Client: The target is a bacterial DUF177 domain-containing protein: MNLPRHPLRVNVGFLLNAPVGYSRDIHFEFPLVQLEGDFLVSEFNGLLRVSRTPQGILSQCDFQGYTEVECVRCLSPFPQFVHTVFSELYAFNRRSLTESNLLFPENGYLELESLVREYLILEIPISPVCRPDCKGLCPVCGENLNLRLCEHSILPSQV

The starting minibinder is: PSREEMVLKAAREFIAQHPELPPDLSRDLRAFIRERGFSKEEIAQANFEIADLEAAYLNAADQ

Where do they meet?

Consultant: The binder's third helix lies across target Phe30, Tyr109, Asn11 and Phe14. A binder loop and the second helix meet the target strand from Arg24 to His27. All structures and binding changes here are computed predictions, unconfirmed by measurement.

Client: Taking the start as the parent, would Q45G with F48V raise or lower binding?

Consultant: Lower it, the predictions say. In the third helix, glycine gives up Gln45's contact with target Asn2, while valine meets target Arg5 and His6 instead of Arg9 and Tyr109. Binder Asn47 gains hydrogen bonds to the target backbone, but binder Asp52 loses its bond to Tyr109. Neither edit can be blamed alone.

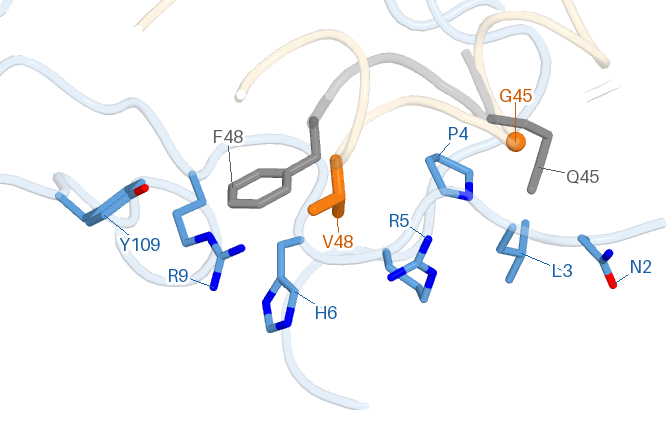
Q45G and F48V near target Asn2, Arg9 and Tyr109, with old side chains gray, new ones orange and target residues blue. Here and below, any dashes link polar atoms that lie close in one sampled model; the text follows the consensus of the predictions, so the two can differ.

Client: Does D62L make the binder stick better?

Consultant: Yes, predicted binding improves. Asp62, at the third helix's end, has no steady partner, whereas leucine rests against target Phe14 and Tyr22. Those aromatic rings probably suit a hydrocarbon better than a carboxylate. This mutant becomes the parent.

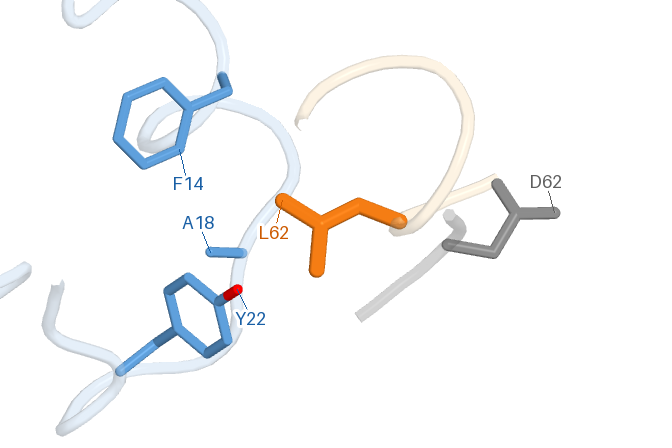
D62L beside target Phe14, Ala18 and Tyr22.

Client: Is N59D likely to gain or lose affinity?

Consultant: Likely neither; predicted affinity holds. Aspartate keeps this third-helix position against target Phe14 but drops asparagine's hydrogen bond to target Asn17, suggesting that bond matters little. The parent stays.

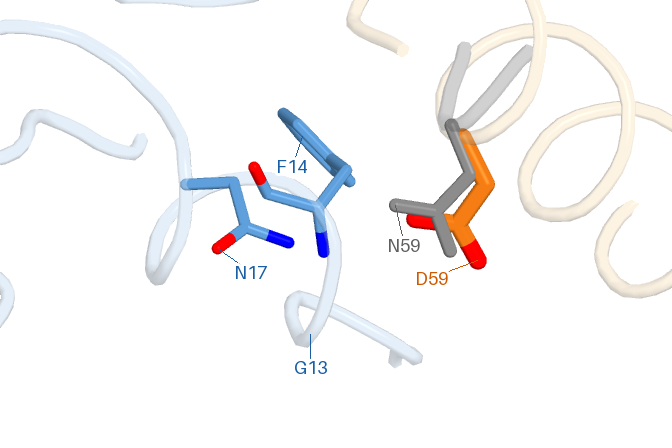
N59D beside target Gly13, Phe14 and Asn17.

Client: What would you anticipate from N59I?

Consultant: A large predicted decline. Isoleucine also touches target Phe14 and loses the Asn17 bond, so contacts don't explain the difference from aspartate. Its branched, nonpolar side chain may fit this spot poorly.

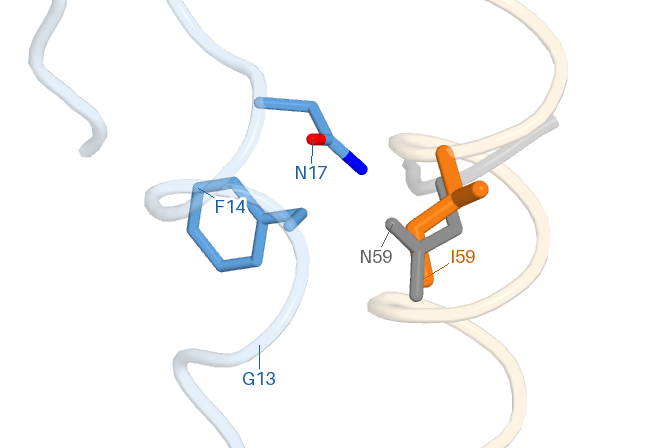
N59I beside target Gly13, Phe14 and Asn17.

Client: Relative to the parent, would L21P raise or lower binding?

Consultant: It is expected to raise it. Leu21, in the binder loop, leans on target Arg24, which proline only grazes, while elsewhere binder Asp52 gains packing against target Tyr109. Proline may help by stiffening the loop. L21P joins D62L in the parent.

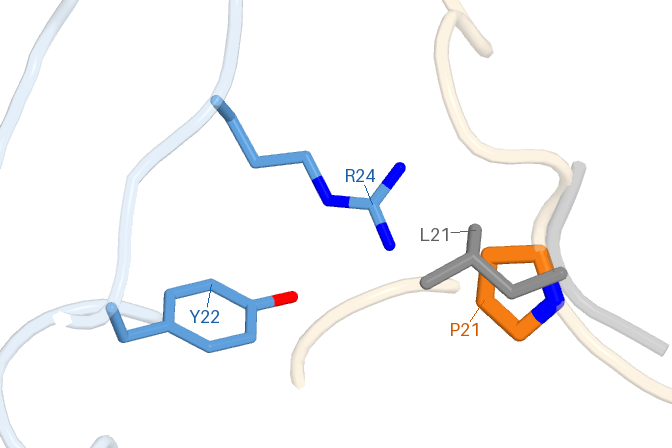
L21P near target Tyr22 and Arg24.

Client: Does L58M improve the grip?

Consultant: No, modelled binding worsens. Methionine keeps leucine's third-helix contacts with target Phe14 and Arg24 and adds Tyr22. However, binder Asp52 loses a hydrogen bond to target Asn11, and binder Leu62 leaves target Ala18. The longer, flexible chain may unsettle the helix's fit.

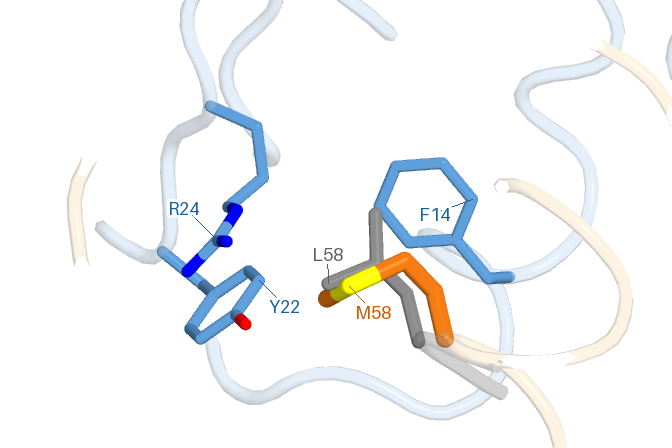
L58M among target Phe14, Tyr22 and Arg24.

Client: Assess whether F48D with N59G gains or loses affinity.

Consultant: It is predicted to lose a great deal. Aspartate touches target His6 in place of the ring's packing against Arg9 and Tyr109. Glycine hardly reaches target Phe14 and loses the Asn17 bond. Both edits shed contact and could weaken the helix, but their shares can't be separated.

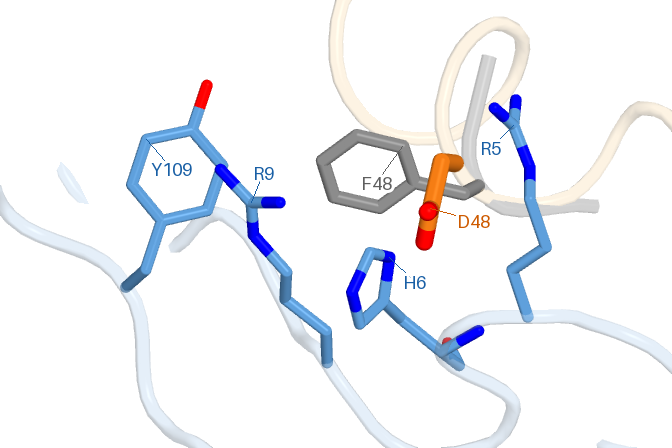
F48D near target His6, Arg9 and Tyr109.

Client: What outcome would you expect from K40R?

Consultant: Essentially no predicted change. Early in the third helix, either residue lies against target Glu29 and Pro31 and forms a salt bridge with Glu29. Arginine adds a bridge to target Glu43, perhaps too exposed to water to help. The parent keeps lysine.

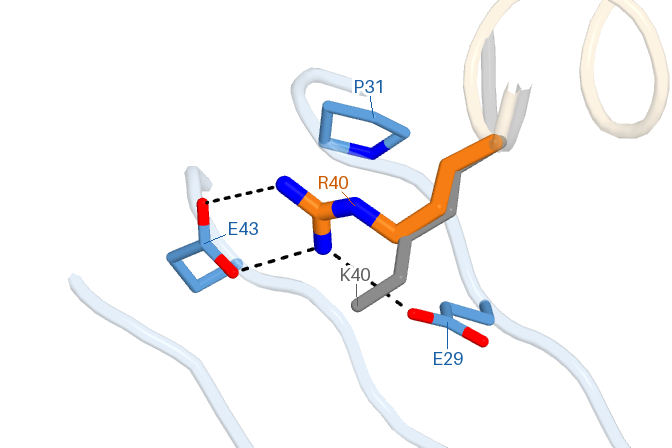
K40R with target Glu29, Pro31 and Glu43.

Client: Would F48Y raise or lower binding?

Consultant: Neither; computed binding stays about level. Tyrosine retains packing with target Arg9, adds a hydrogen bond to it, and trades target Tyr109 for His6. Either aromatic ring seems to serve, and binder Phe48 stays.

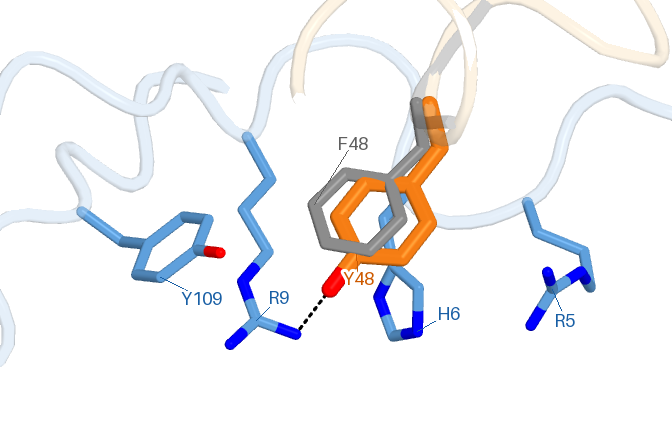
F48Y near target His6, Arg9 and Tyr109.

Client: Does A44L make the binder hold more tightly?

Consultant: No, predicted binding is far worse. Alanine, in the third helix, sits against target Phe30. Leucine also reaches target Pro4 and Pro7, but binder Gln45 comes off target Asn2 and binder Asn47 off Phe30. The extra bulk probably wedges the surfaces apart.

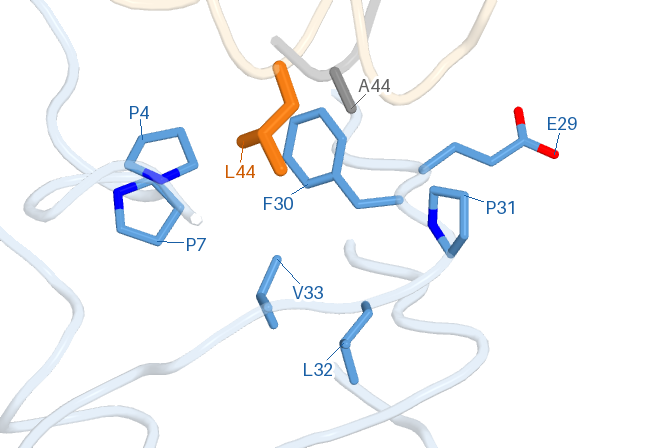
A44L among target Pro4, Pro7 and Phe30.

Client: Is the E41V mutant likely to gain or lose affinity?

Consultant: Likely to lose it, as modelled. Both residues touch target Pro31, so contacts offer no explanation. Valine's lower preference for helices might matter here, near the third helix's start.

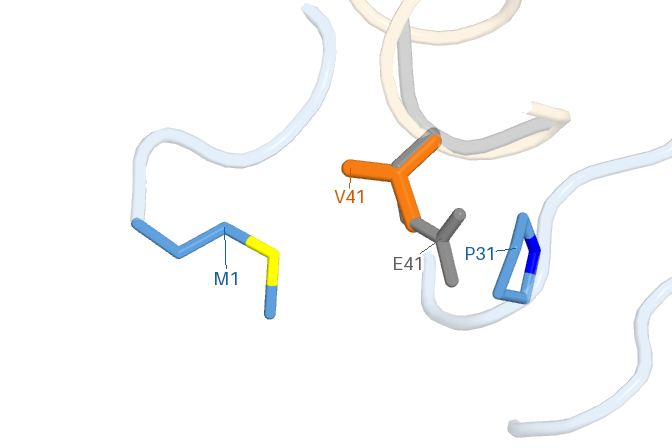
E41V near target Met1 and Pro31.

Client: What do you anticipate for N59E?

Consultant: Essentially unchanged predicted binding, so the parent stands. Like aspartate, glutamate stays against target Phe14 without bonding to Asn17. Set beside isoleucine, this suggests the position prefers a polar side chain, with or without that bond.

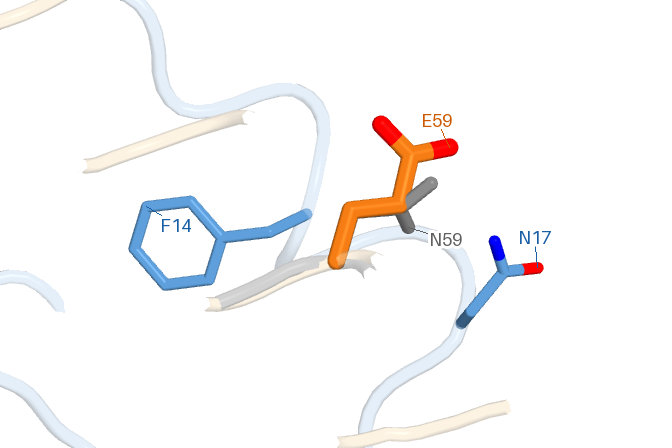
N59E beside target Phe14 and Asn17.

Client: Would N47H move binding up or down?

Consultant: Neither is expected. Histidine preserves this third-helix contact with target Phe30 and also reaches Phe28, with no evident benefit from the wider contact. The parent keeps asparagine.

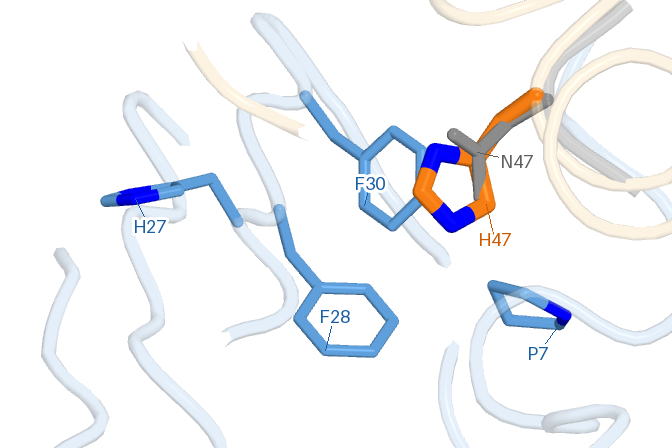
N47H near target Phe28 and Phe30.

Client: Does D52M help the binder stick?

Consultant: No, it is predicted to bind far worse. Asp52, midway along the third helix, hydrogen-bonds to target Asn11 and Tyr109 and rests against the latter. The mutant can't be placed reliably, so its contacts are unknown, but methionine presumably cannot replace those polar bonds.

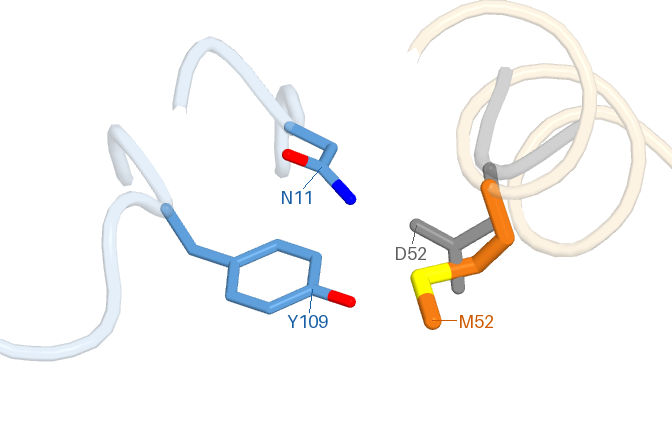
D52M laid onto the parent's pose, beside target Asn11 and Tyr109.

Client: What would you expect from Q45F with A51Q?

Consultant: A predicted improvement. Phenylalanine stays against target Asn2, giving up glutamine's hydrogen bond to its backbone. Further along the helix, Ala51 has no steady contact, whereas Gln51 meets target Val10 and Asn11 and hydrogen-bonds to the Asn11 backbone. Binder Ala55 also gains target Phe14. Glutamine's reach may help, but neither edit is assessed alone. Both enter the parent.

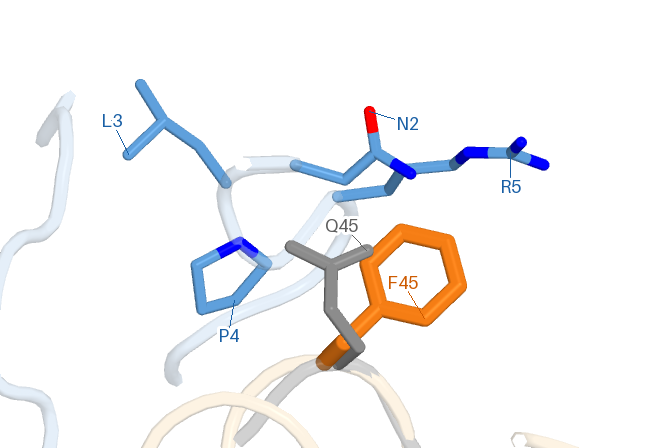
Q45F near target Asn2, Leu3 and Pro4.

Client: Against that parent, would S26L raise or lower binding?

Consultant: Lower it sharply, by prediction. Ser26, in the second helix, touches target Ile26 and hydrogen-bonds to the His27 backbone. Leucine touches both but has no hydroxyl for that bond. Binder Asp24 also loses its own bond to His27 and moves away from like-charged target Asp25, and binder Leu62 loses target Asn17. A small polar residue probably lets the binder sit close to this strand.

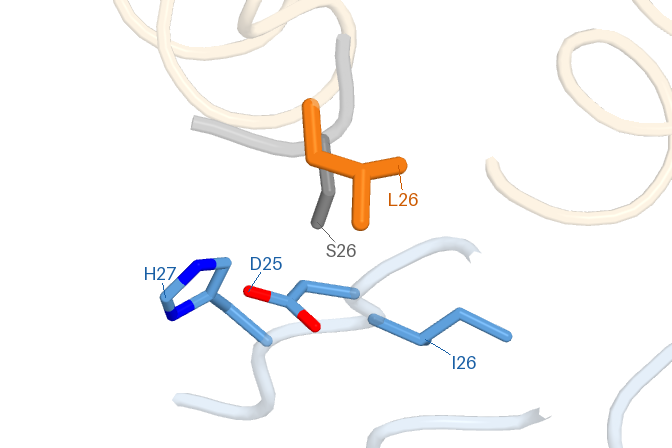
S26L beside target Asp25, Ile26 and His27.

Client: Which design is best overall?

Consultant: The one carrying L21P, Q45F, A51Q and D62L, predicted to bind far better than the start, with a confidently modelled interface: PSREEMVLKAAREFIAQHPEPPPDLSRDLRAFIRERGFSKEEIAFANFEIQDLEAAYLNAALQ

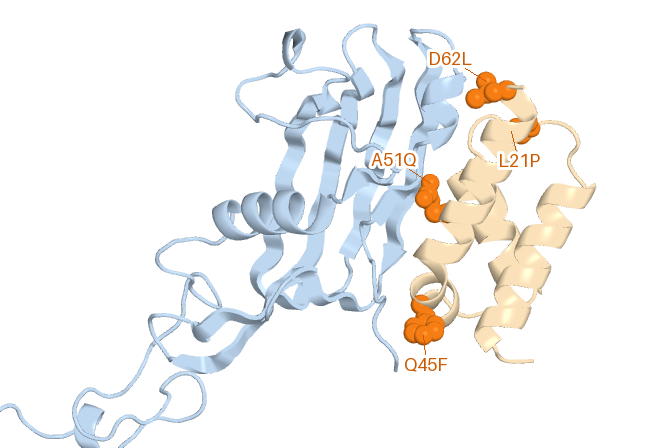
The final complex, with the target pale blue, the binder pale orange and side chains that differ from the start as orange spheres.

Client: What does this target want from a binder?

Consultant: The predictions favor leucines at binder positions 58 and 62, around target Phe14, and an aromatic ring at 48 against target Arg9. Between them, they favor binder Asp52 bonding to target Asn11 and Tyr109, and binder Gln51 in combination with Phe45. Close approaches seem to need small residues: binder Ala44 against target Phe30, and binder Ser26 at the target His27 backbone. Proline suits the binder loop at 21.

They tolerate either lysine or arginine at binder position 40, asparagine or histidine at 47, and asparagine or an acidic residue at 59. They disfavor bulk at 26 and 44, methionine at 52 and 58, valine at 41 and isoleucine at 59. Above all, they favor adding contacts only where the existing packing and key hydrogen bonds survive.